# Tuning a nanobody against a bacterial NIPSNAP protein

The target was a bacterial NIPSNAP domain-containing protein, possibly a single domain of it, and the binder was a nanobody. All structures and binding outcomes here were computed, not measured.

Target sequence: MAKEYQLRMYDVAEGKMDDFLAIFPAVVEARRSVGFDVVGVWTIPEENKFVWIVSTEAPGGIDALADAYHASPLRAAIHPEPASFLDKIETVSMQAVAF

Starting nanobody: QVQLVESGGGLVQPGGSLRLSCVASGFTVSSYDMNWFRQAPGKEREFVAGVDSSAGYTYYADSVKGRFTVSRDDAKNTVYLQMNSLKPEDTGVYYCKRLGTGSGPYLWGQGTQVTVSS

Predicted structure:
């Protein structure tokens, strides 16, 4: 049962990074409540980008947990809507490399 | 040739209803997160409602929850905003927005005016 990883990359709308960072802890809480692990969270300030990695060992993987997240009460309670601060959302599946 | 065209705005009395349409050309709406924003004079654009690209989950601003419904018709490549129980504070220009993904940039429509006045 290999752990699944997903890279999440956001272009944050001009002037909205502080607003996004203010609501992001609620996003983390909602993600964790359905079984996501949050591996790390970063900003790239010069490009106004936000980058984070999630993982899971749960059955059905990232996709099943994403469905659960979007259906969850904690997600529904997040205001303002996180996507309202974003211009671009990109996600990429990743495989761990043994070293 | 990639564009969003909003329509369906107009003048309506408080308590009335309107349905806005956002017709997309040059791309498939179901491949992108699609949002509605509105802007009253002298104010910043504010989020109203959206539908995500994957399973089509919908989300709403608190101020419109229970009164507005966003939907997507993939066959018509169109996103709708059904607005019920309209209030004067709903007045503004309503914009459709496509969020970017991959090589696809974000995109705004031209807007459609909604005026709620007695």
């Amino acid at each position: 049962m290999a752990k699944e990883y997903q890279l999440r990359m956001y272009d944050v709308a001009e002037g909205k990074m502080d607003d996004f960072l203010a609501i992001f802890p609620a996003v983390v809480e909602a993600r964790r409540s359905v079984g996501f692990d949050v591996v790390g969270v970063w900003t790239i300030p010069e490009e106004n980008k936000f980058v984070w990695i999630v993982s899971t060992e749960a059955p059905g993987g990232i996709d099943a947990l994403a469905d659960a997240y979007h259906a969850s009460p904690l997600r529904a309670a997040i205001h303002p809507e996180p996507a309202s601060f974003l211009d671009k959302i990109e996600t990429v599946s990743m495989q761990a490399v043994a070293f | 040739q990639v564009q969003l065209v909003e329509s369906g705005g107009g003048l309506v009395q408080p308590g009335g209803s309107l349905r806005l349409s956002c017709v997309a050309s040059g791309f498939t709406v179901s491949s992108y997160d699609m949002n509605w924003f509105r802007q009253a004079p002298g104010k910043e654009r504010e989020f109203v409602a959206g539908v995500d690209s994957s399973a089509g989950y919908t989300y709403y601003a608190d101020s419109v929850k229970g009164r507005f419904t966003v939907s997507r018709d993939d066959a018509k490549n169109t996103v709708y905003l059904q607005m019920n129980s309209l209030k004067p504070e709903d007045t503004g220009v309503y914009y459709c927005k496509r969020l970017g993904t991959g090589s696809g940039p974000y995109l705004w429509g031209q807007g459609t005016q909604v005026t709620v006045s007695s």

The site combined a strand, D87 to E90, with helical and loop residues including D63, D67, H70, E81 and A83. The nanobody's CDR3 lay along the strand, CDR2 faced D67, H70 and E81, and the framework reached K16, H79 and S84, among others. Numbering is sequential along each chain and follows no antibody scheme.

At each step, a script made several nanobody mutations together. The variant was compared with the reference, meaning the best design so far.

## 1. D33E, G100L and G104S

This combination was predicted to be strongly deleterious. No reliable binding pose emerged. In the reference, CDR1's D33 only grazed target I89 and CDR3's G104 made no lasting contact, but G100 formed backbone-to-backbone hydrogen bonds with target D87 and I89. Leucine may have crowded that close pairing.

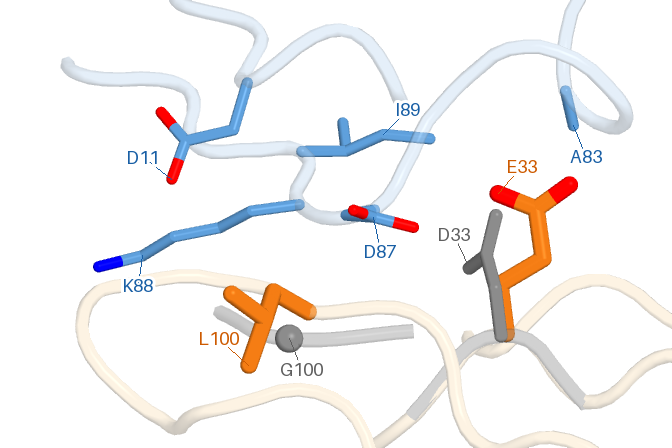
G100L and D33E laid onto the reference pose near target D87, K88 and I89, with old side chains gray, new ones orange and target residues blue. The close-ups each come from a single predicted structure, whose polar contacts are dashed; the text goes by what most predictions agree on, which may be fewer bonds.

## 2. D52G, G100P and Y106L

The prediction for these mutations was strongly deleterious, and the complex could not be modelled with confidence. CDR2's D52 had brushed target H70, while CDR3's Y106 had rested against target D87. Proline lacks a backbone NH, so it was probably a poor substitute for G100 in strand pairing.

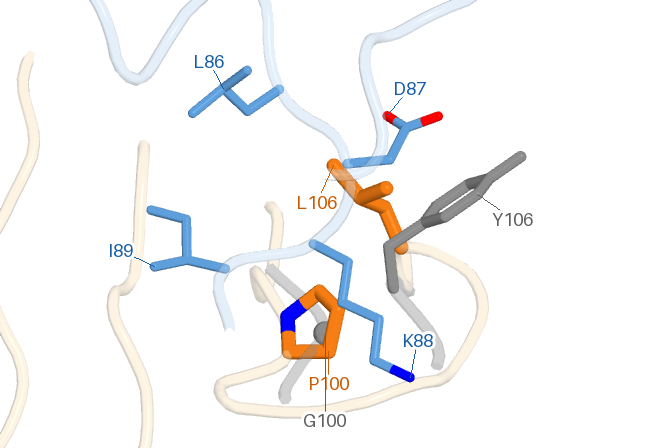
Y106L and G100P laid onto the reference pose beside target L86 to I89.

## 3. A55M, Y59R and L99V

Together, these were predicted to be deleterious. In CDR2, M55 stayed clear of the target, as alanine had. Y59 had leaned on target E81; arginine formed a salt bridge there and a hydrogen bond to H70, but also approached the positive R75. In CDR3, the smaller V99 kept target I89 and traded D87 for K88. Charge repulsion or reduced packing could have outweighed the gains.

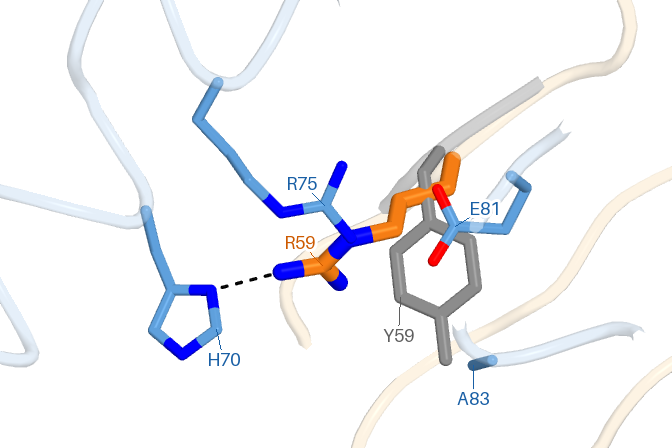
Y59R among target H70, R75, E81 and A83.

## 4. Y57I, T101R and Y106S

A large deleterious effect was predicted. CDR2's Y57 had touched target D67 and H70 and hydrogen-bonded to the D67 backbone; isoleucine, with no hydroxyl, kept only H70. R101 lost threonine's hydrogen bond to the target's I89 backbone and merely skimmed the strand. S106 still touched D87, making the lost hydrogen bonds the likelier explanation.

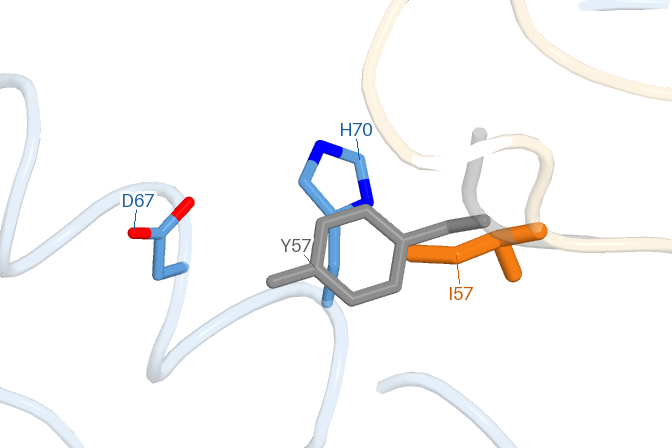
Y57I beside target D67 and H70.

## 5. D52G, G100S and Y106F

This set was predicted to be strongly deleterious and yielded no dependable pose. Phenylalanine preserved the ring that had met target D87, and D52 had had little contact to lose. Suspicion therefore fell on G100, where even serine might have disturbed the backbone pairing, although D52G could not be excluded.

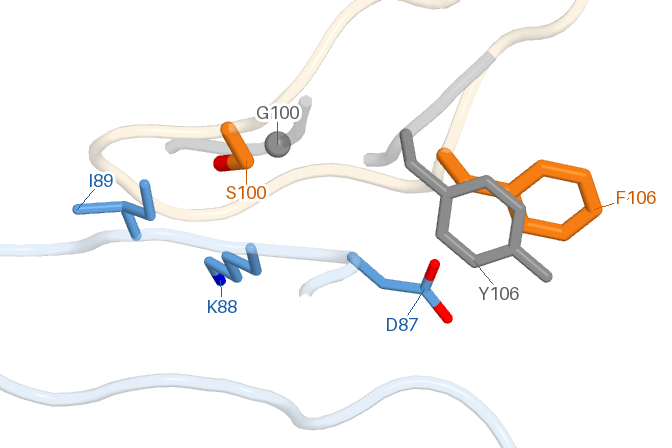
G100S and Y106F laid onto the reference pose near target D87, K88 and I89.

## 6. L99I, G104A and Y106A

These CDR3 mutations were predicted to be beneficial. Leucine had contacted target D87 and I89, whereas I99 nestled against A83, K88 and I89. Isoleucine branches near the backbone and favors extended conformations, which may have suited this strand. A104 lightly touched K88, A106 kept the D87 contact without a ring, and the nanobody's Y57 gained contact with target A71. All three mutations entered the new reference.

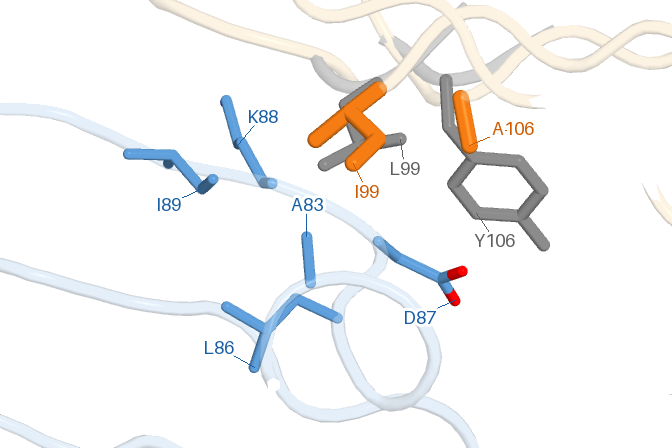
L99I and Y106A with target A83 and L86 to I89.

## 7. D52E, A55K and T101S

The predicted effect was neutral, so the reference stayed. K55 reached target D67 and formed a salt bridge that alanine could not offer. However, the nanobody's Y57 lost its contacts with D67 and A71, S101 lacked threonine's hydrogen bond to the I89 backbone, and E52 drifted from H70. Gains and losses seemed to cancel.

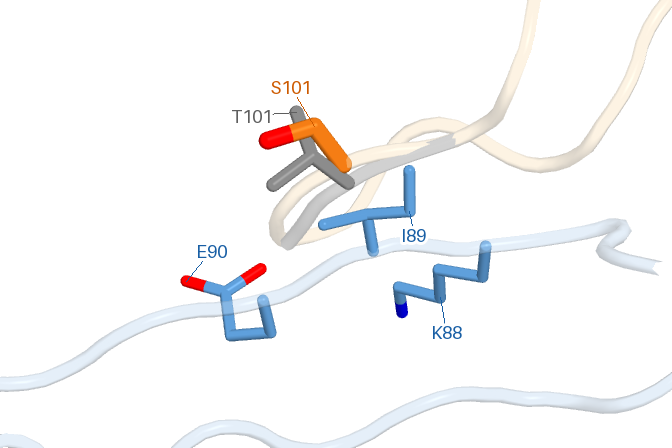
T101S next to target K88, I89 and E90.

## 8. Y59R, I99P and G100N

This trio was predicted to be strongly deleterious, with no trustworthy pose. In the reference, Y59 hydrogen-bonded to target H70 and touched R75 and E81, while I99 and G100 held the strand. A proline followed by the loss of glycine plausibly distorted that stretch of CDR3, so little could be learned about R59.

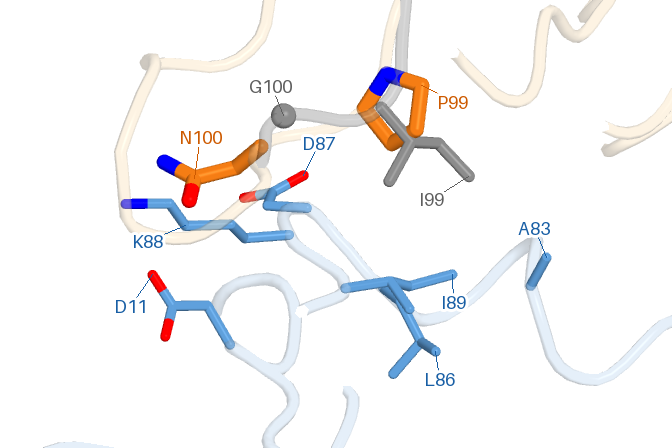
G100N and I99P laid onto the reference pose near target A83 and L86 to I89.

## 9. D52E, A55K and Y59R

In combination, these CDR2 mutations were predicted to be beneficial, and they were carried forward. Position 55 went from no contact to salt bridges with target D63 and D67, a natural match for lysine. R59 added an E81 salt bridge and a hydrogen bond to the H70 backbone, despite nearby R75. E52, like aspartate, only brushed H70.

The nanobody's Y57 lost packing against D67 and A71, and its hydrogen bond moved from the backbone of D67 to the side chain. Compared with step 7, this variant had R59 and retained T101; either could explain the difference.

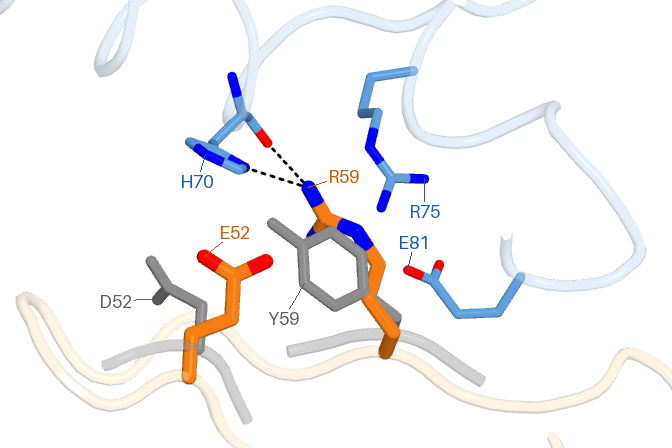
Y59R and D52E with target H70, R75 and E81.

## 10. S53P, R59Y and T101S

A beneficial effect was predicted, and this variant became the reference. Restoring Y59 gave up the E81 salt bridge and H70 hydrogen bonds, but removed a positive charge near target R75 and set a ring against E81 and A83. This time S101 kept the hydrogen bond to the I89 backbone, and the nanobody's I99 gained packing against A83 and D87. Position 53 remained off the target, though proline may have stiffened CDR2.

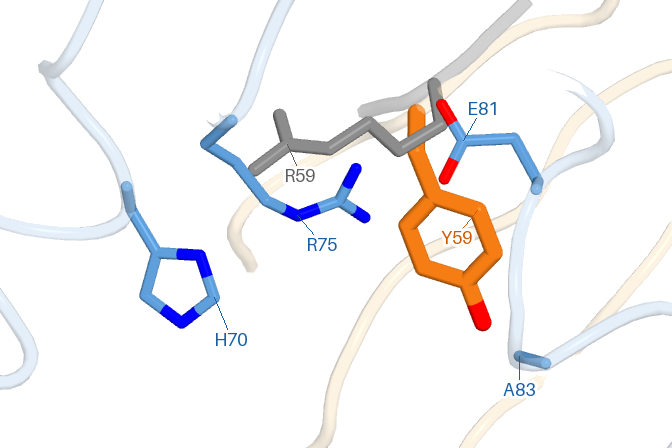
R59Y among target H70, R75, E81 and A83.

## 11. N35T, Y57H and I99D

These mutations were predicted to be strongly deleterious, leaving the binding mode unresolved. CDR1's N35 had only grazed target A83, but Y57 had hydrogen-bonded to D67, which the shorter histidine might not reach. Aspartate at 99 put a negative charge where isoleucine had lain against A83, I89 and the acidic D87, probably a poor fit.

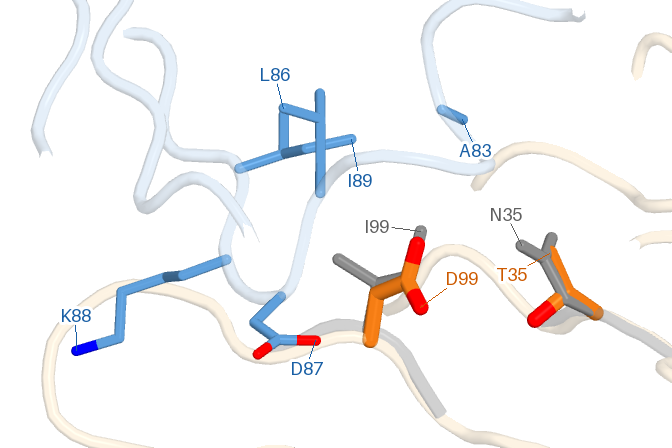
I99D and N35T laid onto the reference pose near target A83 and L86 to I89.

## 12. D33L, E52S and G102N

The variant was predicted to be deleterious. L33 gained contact with target A83, while the nanobody's Y59 and I99 lost theirs, with Y59 now meeting H70 and R75. E52 had hydrogen-bonded to H70 in the reference, and the shorter serine did not. N102 kept glycine's backbone hydrogen bond to K88 but lost the one to E90, and K55 let go of D63. The new packing apparently could not repay these losses.

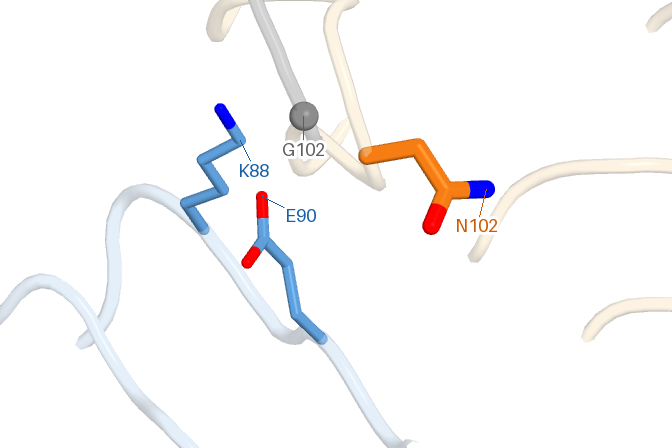
G102N beside target K88 and E90.

## 13. K55S, I99L and G100P

The predicted outcome was strongly deleterious, and no convincing complex formed in the model. Serine removed the charge that had paired with target D63 and D67, while the CDR3 mutations altered the residues lying along D87 to I89. Both contact patches were probably weakened at once.

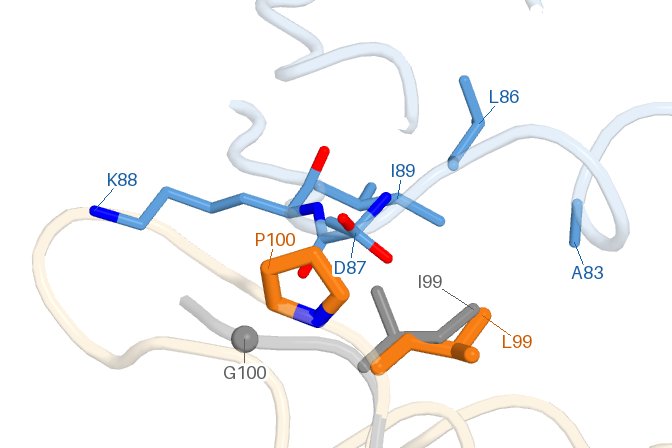
I99L and G100P laid onto the reference pose near target A83 and L86 to I89.

## 14. E52R, K55E and G100K

This combination was predicted to be strongly deleterious. Its pose was too uncertain to read. E55 would have faced target D63 and D67 with a like charge, R52 replaced the hydrogen-bond partner of H70, and K100 brought a long side chain into the strand pairing. Any of these could have been responsible.

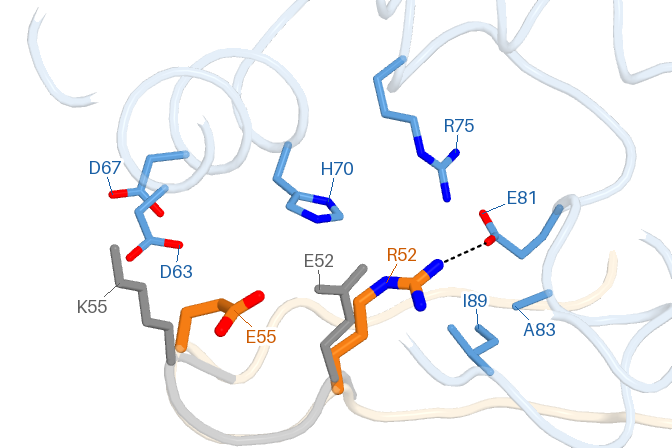
E52R and K55E with target residues including D63, D67, H70 and R75.

## 15. E52L, S54T and G100L

Predictions marked this set as strongly deleterious, without a credible pose. S54 in CDR2 had made no stable contact, but leucine at 52 could not reproduce glutamate's hydrogen bond to target H70. As in step 1, L100 may have obstructed the backbone's approach to D87 and I89.

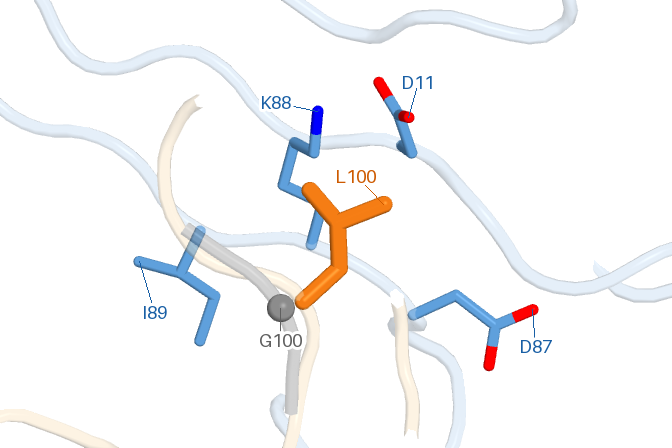
G100L laid onto the reference pose near target D87, K88 and I89.

## 16. E52D, I99L and G102E

Though chemically modest in part, these mutations were predicted to be strongly deleterious. The shorter D52 lost the hydrogen bond to target H70. L99 kept D87 and I89 but exchanged A83 and K88 for L86. E102 retained the backbone bond to K88, lost the one to E90, and placed its negative charge beside that glutamate, which probably repelled it. The nanobody's S101 also lost its I89 hydrogen bond, and Y59 shifted from A83 toward H70 and R75.

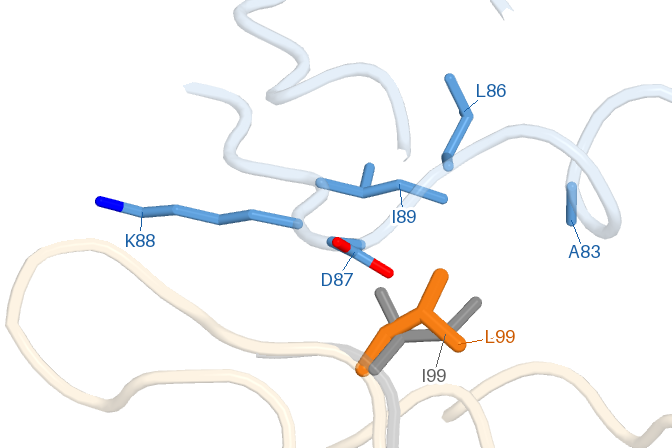
I99L with target A83 and L86 to I89.

## 17. I99N, G100S and S101Q

Changing these consecutive CDR3 residues was predicted to be strongly deleterious, and no pose could be assigned reliably. Asparagine made the packing residue polar, serine replaced the glycine paired with target D87 and I89, and glutamine lengthened the residue bonded to I89. Together they likely undid the strand pairing.

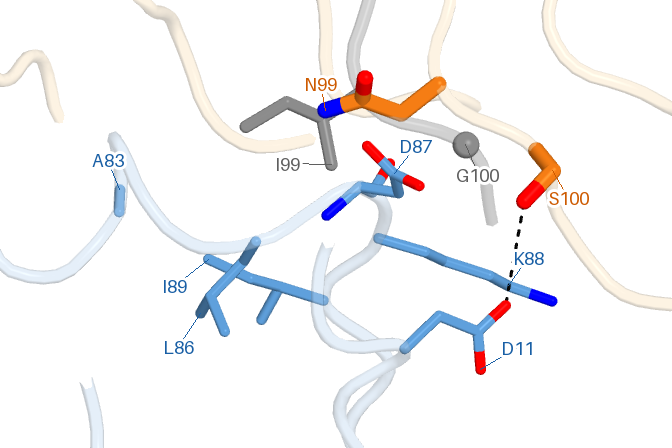
I99N and G100S laid onto the reference pose near target A83 and L86 to I89.

## The best design

The step 10 variant was the best overall, with a confidently modelled interface and far better predicted binding than the start. It carried D52E, S53P, A55K, L99I, T101S, G104A and Y106A.

Final nanobody: QVQLVESGGGLVQPGGSLRLSCVASGFTVSSYDMNWFRQAPGKEREFVAGVEPSKGYTYYADSVKGRFTVSRDDAKNTVYLQMNSLKPEDTGVYYCKRIGSGSAPALWGQGTQVTVSS

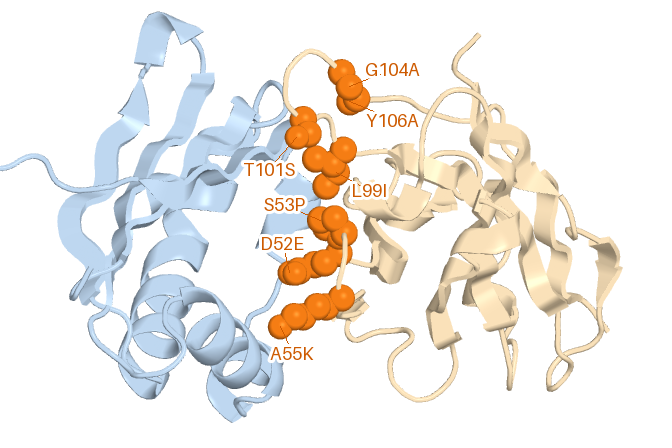
The final complex, with the target pale blue, the nanobody pale orange and side chains that differ from the start as orange spheres.

## What this target wants

No mutation was tested alone, so these preferences are inferences. Above all, the predictions favored a CDR3 lying closely along the target's D87 to E90 strand. That meant isoleucine at 99 for packing, glycine at 100 and 102 for backbone hydrogen bonds, and serine or threonine at 101. K97 paired with target D87, and alanine sufficed at 106.

In CDR2, they favored lysine at 55 facing target D63 and D67, glutamate at 52 reaching H70, and tyrosine at 57 bonding to D67. Position 59 accommodated arginine, but the best design used tyrosine against E81 and A83. The unmutated framework added F47 against target E81 and S84, and D62 against H79.

The predictions argued most consistently against replacing G100, since every variant that did so lost a reliable pose. They also disfavored proline or polar residues at 99, long side chains at 101, and acidic residues at 55 or 102, where the target was already negatively charged.